An antibody Fv against a TylF-family O-methyltransferase

The surface this antibody covers spans a helix, the edge of a neighbouring sheet and adjoining loops, where hydrophobic side chains lie among lysines and glutamates. It belongs to a TylF-family O-methyltransferase from Nitrososphaerota, of which the sequence here may be one domain. Every structure and binding outcome below is computed, and none is measured.

Target sequence: MELIKKIRKEVDFAFYPYEAYMIHSIVRTQIALDGDMAEVGVYQGGSAKLICEAKKEKELYLFDTFTGLPKLSDDDTHFGEKHWYENQFNNTSIESIKKLLSKYKNVHIIKGEFPSSGEKIINKKFCFVHLDVDLYKSTIDSLRFFFPKMIRGGIILIHDYHSDGIQKAFKEFMDENYLQVIELTGSQAIIIKN

Starting heavy and light variable domains: VH: EVQLVESGGGLVQPGGSLRLSCAASGFDISFYDMHWVRQAPGKGLEWVASIQVWQGKTYYADSVKGRFTISADTSKNTAYLQMNSLRAEDTAVYYCARMETWDGPDDDDFYWGQGTLVTVSS VL: DIQMTQSPSSLSASVGDRVTITCRASQSIADDLAWYQQKPGKAPKLLIYSASTLQSGVPSRFSGSRSGTDFTLTISSLQPEDFATYYCQQYFSYRPTFGQGTKVEIK

Numbering runs sequentially along each chain and follows no antibody scheme. Binder residues are marked heavy or light, and unmarked residues are the target's. Each design is built on, and compared with, the best design so far, initially the starting Fv.

The first design substitutes F to N at light position 92, in CDR-L3, where phenylalanine rests against K120 and hydrogen-bonds to it through its own backbone. Under this substitution, predicted affinity holds steady. Asparagine only grazes K120, and heavy W102 loses contact with Y61, which suggests that these interactions are dispensable. The substitution is not kept.

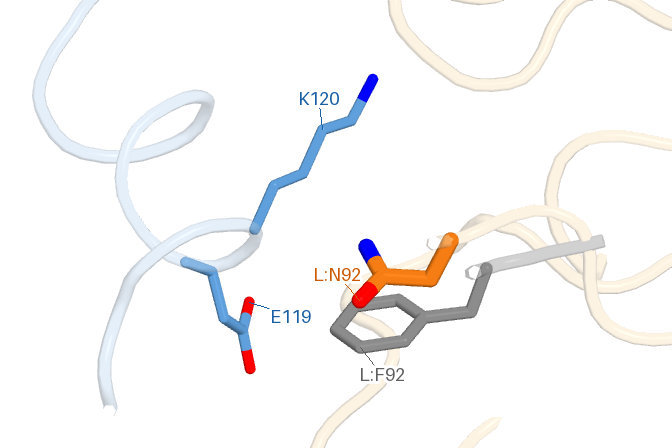
F to N at light position 92 beside target E119 and K120, with the old side chain gray, the new one orange and target residues blue. Throughout, dashed lines are the polar contacts of just the one model drawn; the description keeps to bonds found in a majority of the models.

Next comes Y to F at light position 91, whose tyrosine just brushes K120. Should the binder carry it, affinity is expected to stay about level. Phenylalanine makes the same faint contact, so the hydroxyl seems to add little. Tyrosine stays.

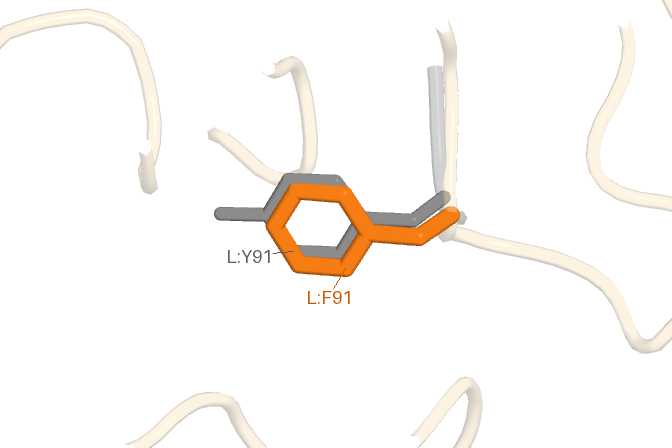
Y to F at light position 91, with no target residue near enough to be drawn.

In CDR-H1, the substitution F to H at heavy position 31 replaces a ring that lies against E95, K98 and K99 on the helix, while its backbone hydrogen-bonds to K98. Predicted binding worsens sharply, and the design is dropped. The binder can no longer be placed reliably. Histidine is more polar, and probably a poorer partner for the hydrocarbon stems of these charged residues.

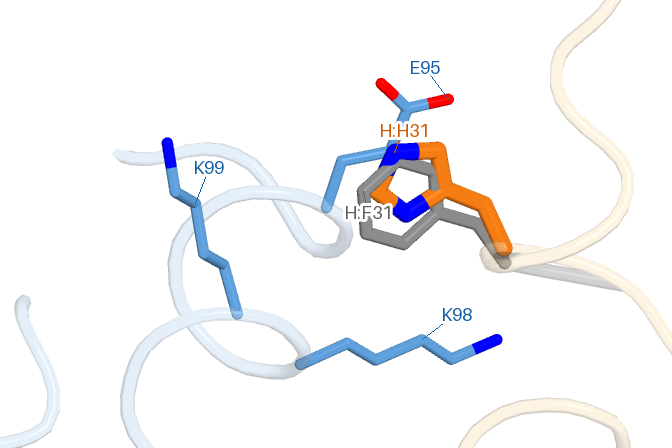
F to H at heavy position 31, laid onto the earlier pose, with target E95, K98 and K99.

The substitution W to Q at heavy position 54, in CDR-H2, exchanges an indole seated between helix and strand against K98, L101, S102, V107 and I109. Taken on its own, it appears to disfavor binding strongly in the prediction. No dependable complex emerges, plausibly because a slim polar side chain cannot cover this largely hydrophobic patch. Tryptophan stays.

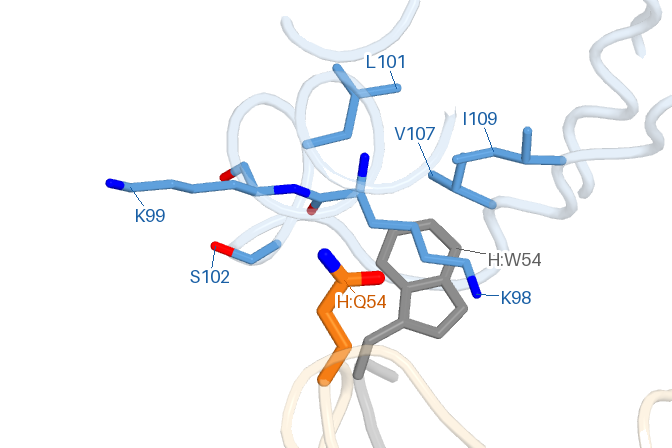
W to Q at heavy position 54, with target K98, L101, S102, V107 and I109.

The next design combines heavy substitutions F to E at position 31, W to Y at 54, Q to N at 55 and T to E at 101. The first two alter the helix contacts just described. Heavy Q55 hydrogen-bonds to the backbone of Y104, N106 and V107, and the backbone of heavy T101 to K120. Under this combination, predicted affinity drops steeply. The binding position becomes uncertain, and this design cannot say which substitution is responsible. None is kept.

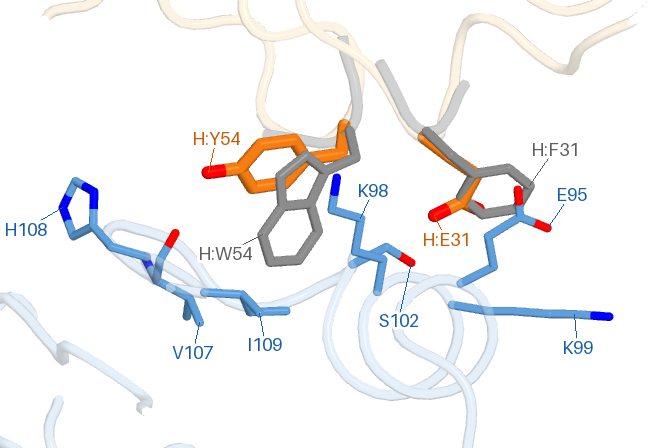
W to Y at heavy position 54 and F to E at heavy position 31, laid onto the earlier pose, with target E95, K98, V107 and I109.

W to Y at heavy position 54 is then tried alone, on the patch around L101 and I109. Should the binder carry it, affinity is expected to fall a long way, and it is discarded. Again no convincing arrangement is found. Aromatic character seems insufficient, and the patch may need the breadth and shape of the indole.

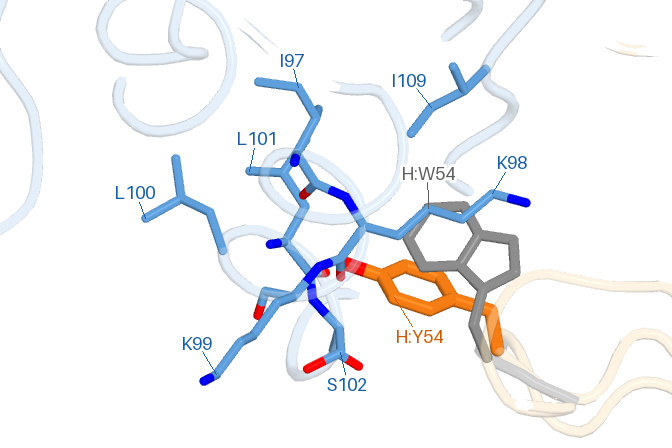
W to Y at heavy position 54, laid onto the earlier pose, with target K98, L101, S102 and I109.

Another design makes K to N at heavy position 57, D to G at heavy 106, A to F at light 30 and Y to L at light 91. The original residues respectively hydrogen-bond to N106, graze K111, sit against E119 and brush K120. Modelled binding worsens, and the set is rejected. Light F30 reaches E119 and I122, but the other new residues make no lasting contact. The binder shifts, bringing light Y94 against H108 while breaking the links from heavy T101 to K120, heavy W102 to Y61 and heavy D103 to K98. The losses may outweigh the gains, though no single substitution can be blamed.

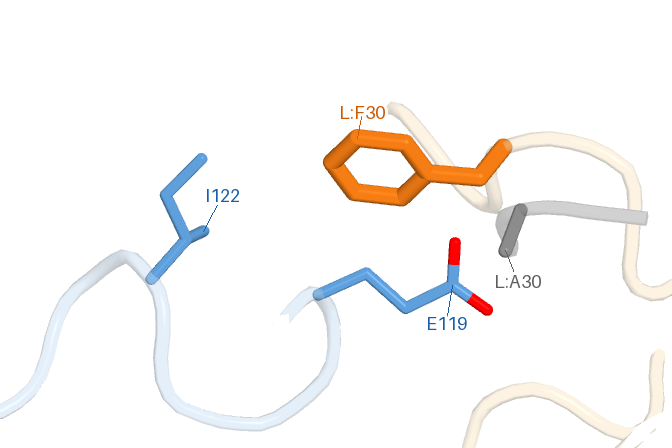
A to F at light position 30, with target E119 and I122.

The substitution Q to N at heavy position 55 shortens the side chain that bonds to the backbone of Y104, N106 and V107. Taken alone, it is predicted to disfavor binding heavily and is not retained. The complex is left poorly defined. Because the amide survives, the likely problem is reach, since backbone partners cannot readily move to meet it.

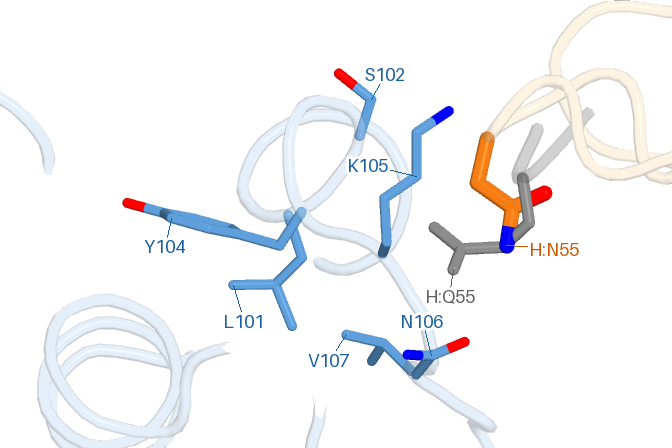
Q to N at heavy position 55, with target Y104, N106 and V107.

F to E at heavy position 31 is also tried singly, replacing the ring against E95, K98 and K99. Under it, computed affinity goes down markedly, and phenylalanine stays. No trustworthy placement results. The lysines might seem to invite an acid, but E95 could repel it, and the histidine result also points to a preference for nonpolar contact.

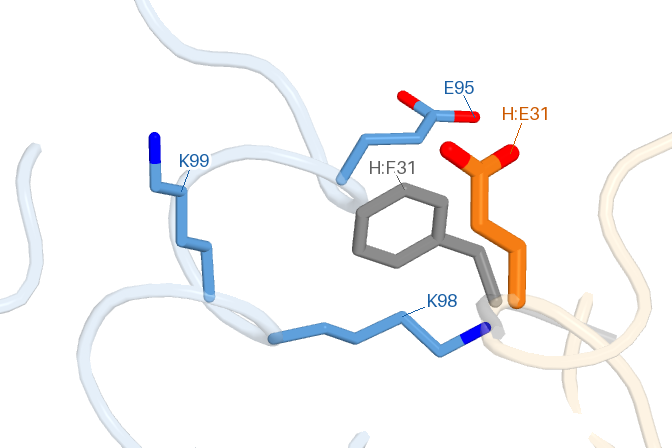
F to E at heavy position 31, with target E95, K98 and K99.

In CDR-H3, G to W at heavy position 104 adds bulk where glycine scarcely meets K111. Should the binder carry it, expected affinity is little changed. Tryptophan also only skims K111, while heavy D103 trades its salt bridge with K98 for contact with K111. The ring apparently finds nothing to fill, and it is not adopted.

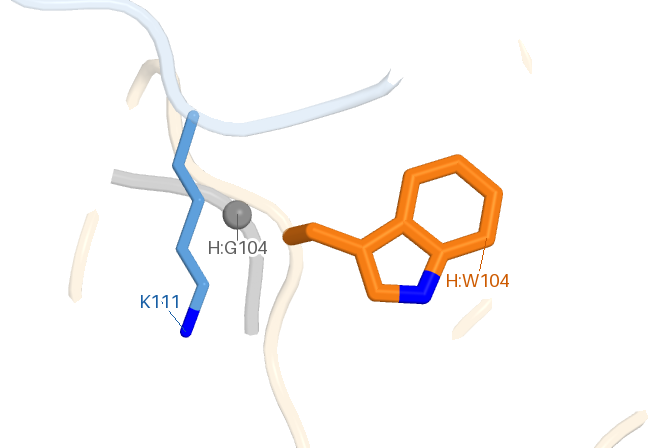
G to W at heavy position 104, with target K111.

A further design joins W to F at heavy positions 54 and 102 with A to H at light 30 and F to W at light 92. Heavy W54 covers the hydrophobic patch, heavy W102 lies against Y61, I110 and K120, and the light residues meet E119 and K120 respectively. Predicted binding worsens greatly, with no credible complex, and all are dropped. Losing heavy W54 could suffice, given its earlier replacements, so the role of heavy W102 remains open.

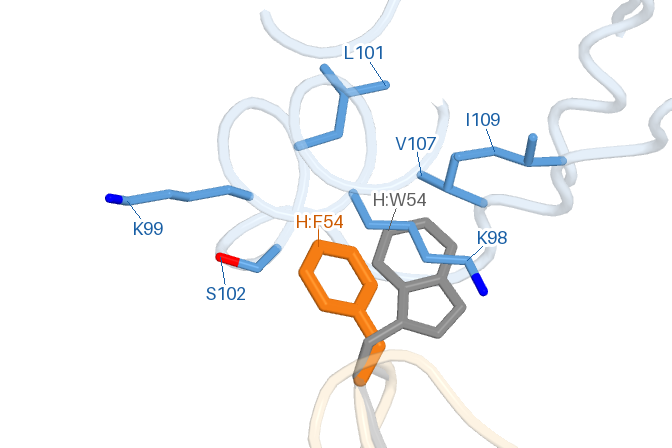
W to F at heavy position 54, laid onto the earlier pose, with target K98, L101, V107 and I109.

The substitution Y to S at light position 94 removes a ring that only glances off H108. Taken on its own, it appears neutral for predicted binding. Serine makes no consistent contact, and the salt bridge from light framework residue R66 to E119 disappears, so neither interaction seems essential. Tyrosine stays.

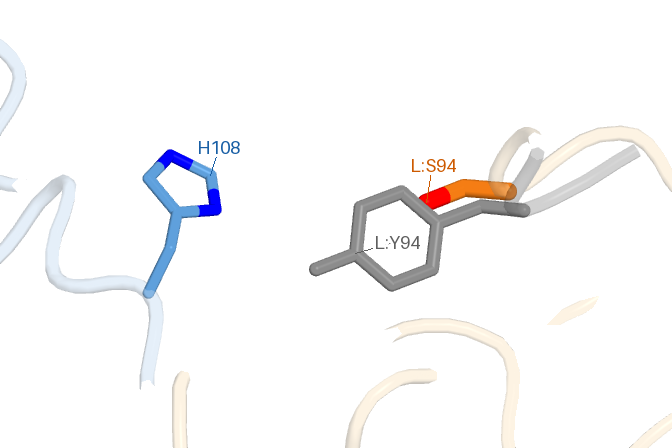
Y to S at light position 94, with target H108.

F to W at light position 92 now enlarges the ring against K120 without other substitutions. Under this change, modelled affinity holds steady. Tryptophan keeps the backbone hydrogen bond and touches both E119 and K120, while light R66 loses its salt bridge. With asparagine also tolerated, the position seems permissive. Phenylalanine is retained.

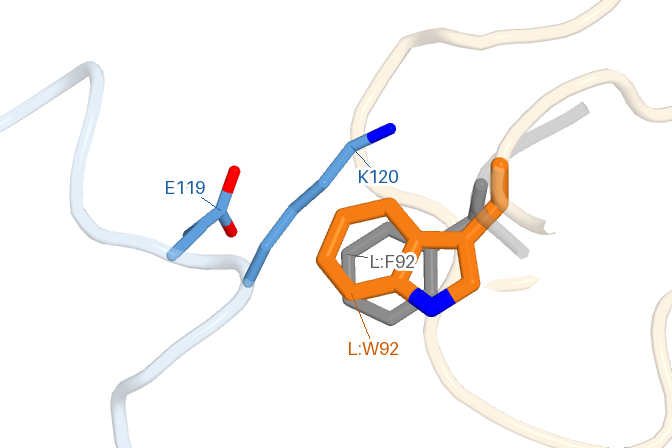
F to W at light position 92, with target E119 and K120.

The substitution D to E at heavy position 108 lengthens a CDR-H3 residue that has no regular contact with the target. Should the binder carry it, affinity is predicted to rise, and this becomes the best design so far. Glutamate makes no regular contact either, so the contacts do not explain the gain.

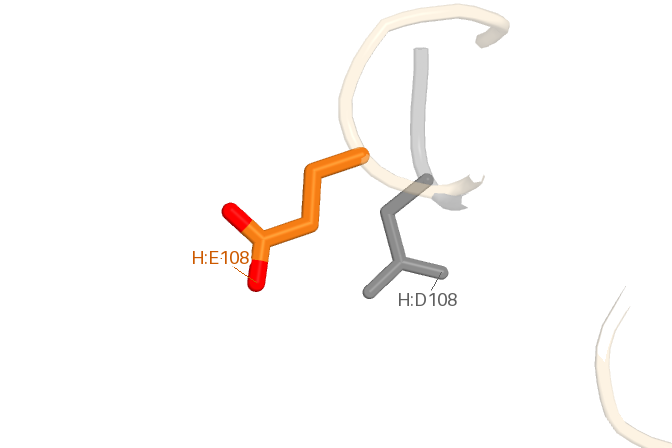
D to E at heavy position 108, with no target residue near enough to be drawn.

On that background come heavy substitutions F to L at position 31, G to A at 104, P to S at 105 and E back to D at 108. Only the phenylalanine has steady contacts beforehand, with E95, K98 and K99. Predicted binding improves, making this the best design so far. Heavy L31 keeps the contacts with E95 and K98, including the backbone bond. Heavy A104 nestles against I109 and K111, and its backbone hydrogen-bonds to K98 and to the backbone of I109. Heavy S105 lightly touches I94, K98 and K111, while heavy D108 stays clear. Heavy W102 adds contact with H108, and heavy D103 and heavy D106 bond to the backbone of I109 and I94 respectively. Replacing glycine and proline may let the loop settle along the strand, but no substitution can be credited individually.

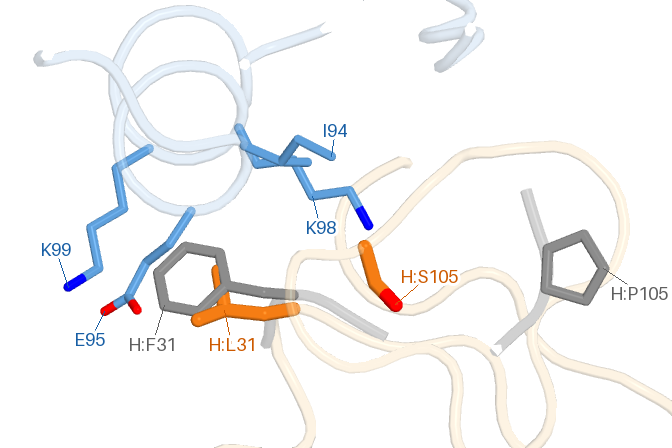
F to L at heavy position 31 and P to S at heavy position 105, with target I94, E95, K98 and K99.

From there, a design makes Q to L at heavy position 55, A to S at heavy 104, Y to Q at light 91 and F to Y at light 92. The heavy residues hold the backbone around N106 and I109, while light Y91 brushes K120 and light F92 lies against it. Taken together, the substitutions are predicted to disfavor binding severely, and none is kept. The binder finds no well-supported position. Leucine cannot make the glutamine's side-chain hydrogen bonds, a plausible cause that this design does not isolate.

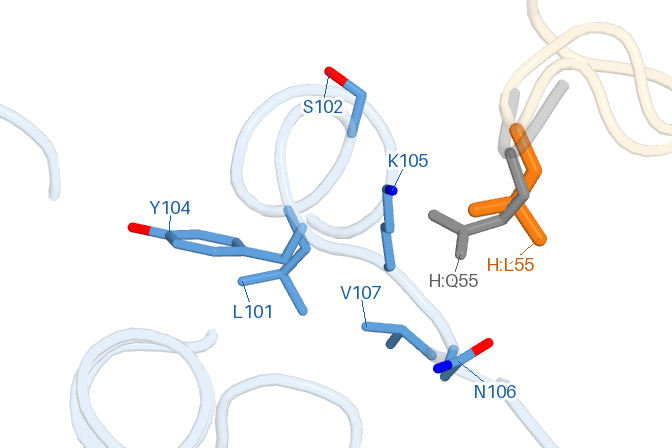
Q to L at heavy position 55, laid onto the earlier pose, with target Y104, N106 and V107.

The best design overall therefore differs from the start by F to L at heavy position 31, G to A at heavy 104 and P to S at heavy 105. It is predicted to bind far better than the starting Fv, although its modelled interface is only moderately certain.

Final sequences: VH: EVQLVESGGGLVQPGGSLRLSCAASGFDISLYDMHWVRQAPGKGLEWVASIQVWQGKTYYADSVKGRFTISADTSKNTAYLQMNSLRAEDTAVYYCARMETWDASDDDDFYWGQGTLVTVSS VL: DIQMTQSPSSLSASVGDRVTITCRASQSIADDLAWYQQKPGKAPKLLIYSASTLQSGVPSRFSGSRSGTDFTLTISSLQPEDFATYYCQQYFSYRPTFGQGTKVEIK

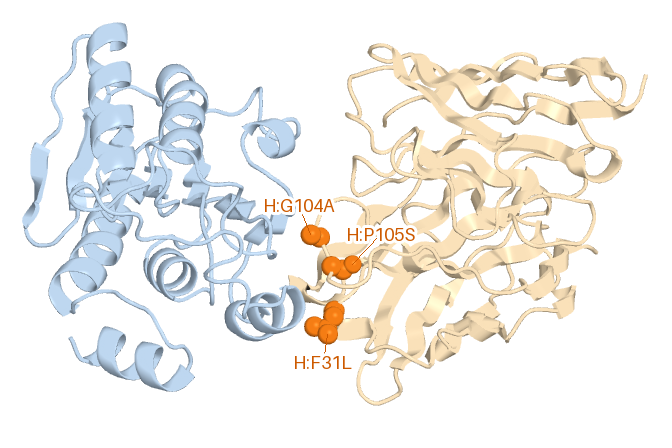
The final complex, with the target pale blue, the binder pale orange and side chains that differ from the start as orange spheres.

For this target, the predictions favor tryptophan at heavy position 54 over L101, V107 and I109, glutamine at heavy 55 to reach the loop backbone, and a nonpolar residue, leucine or phenylalanine, at heavy 31 against the helix. They also favor a CDR-H3 that follows the strand at I109, seen with alanine at heavy 104 and serine at heavy 105 beside heavy W102. The light chain meets E119 and K120, but its positions 91, 92 and 94 tolerate the single substitutions tried, and added bulk at light 92 or heavy 104 brings no predicted gain. What they disfavor most is a smaller side chain at heavy 54, a shorter amide at heavy 55, and a polar or acidic residue at heavy 31.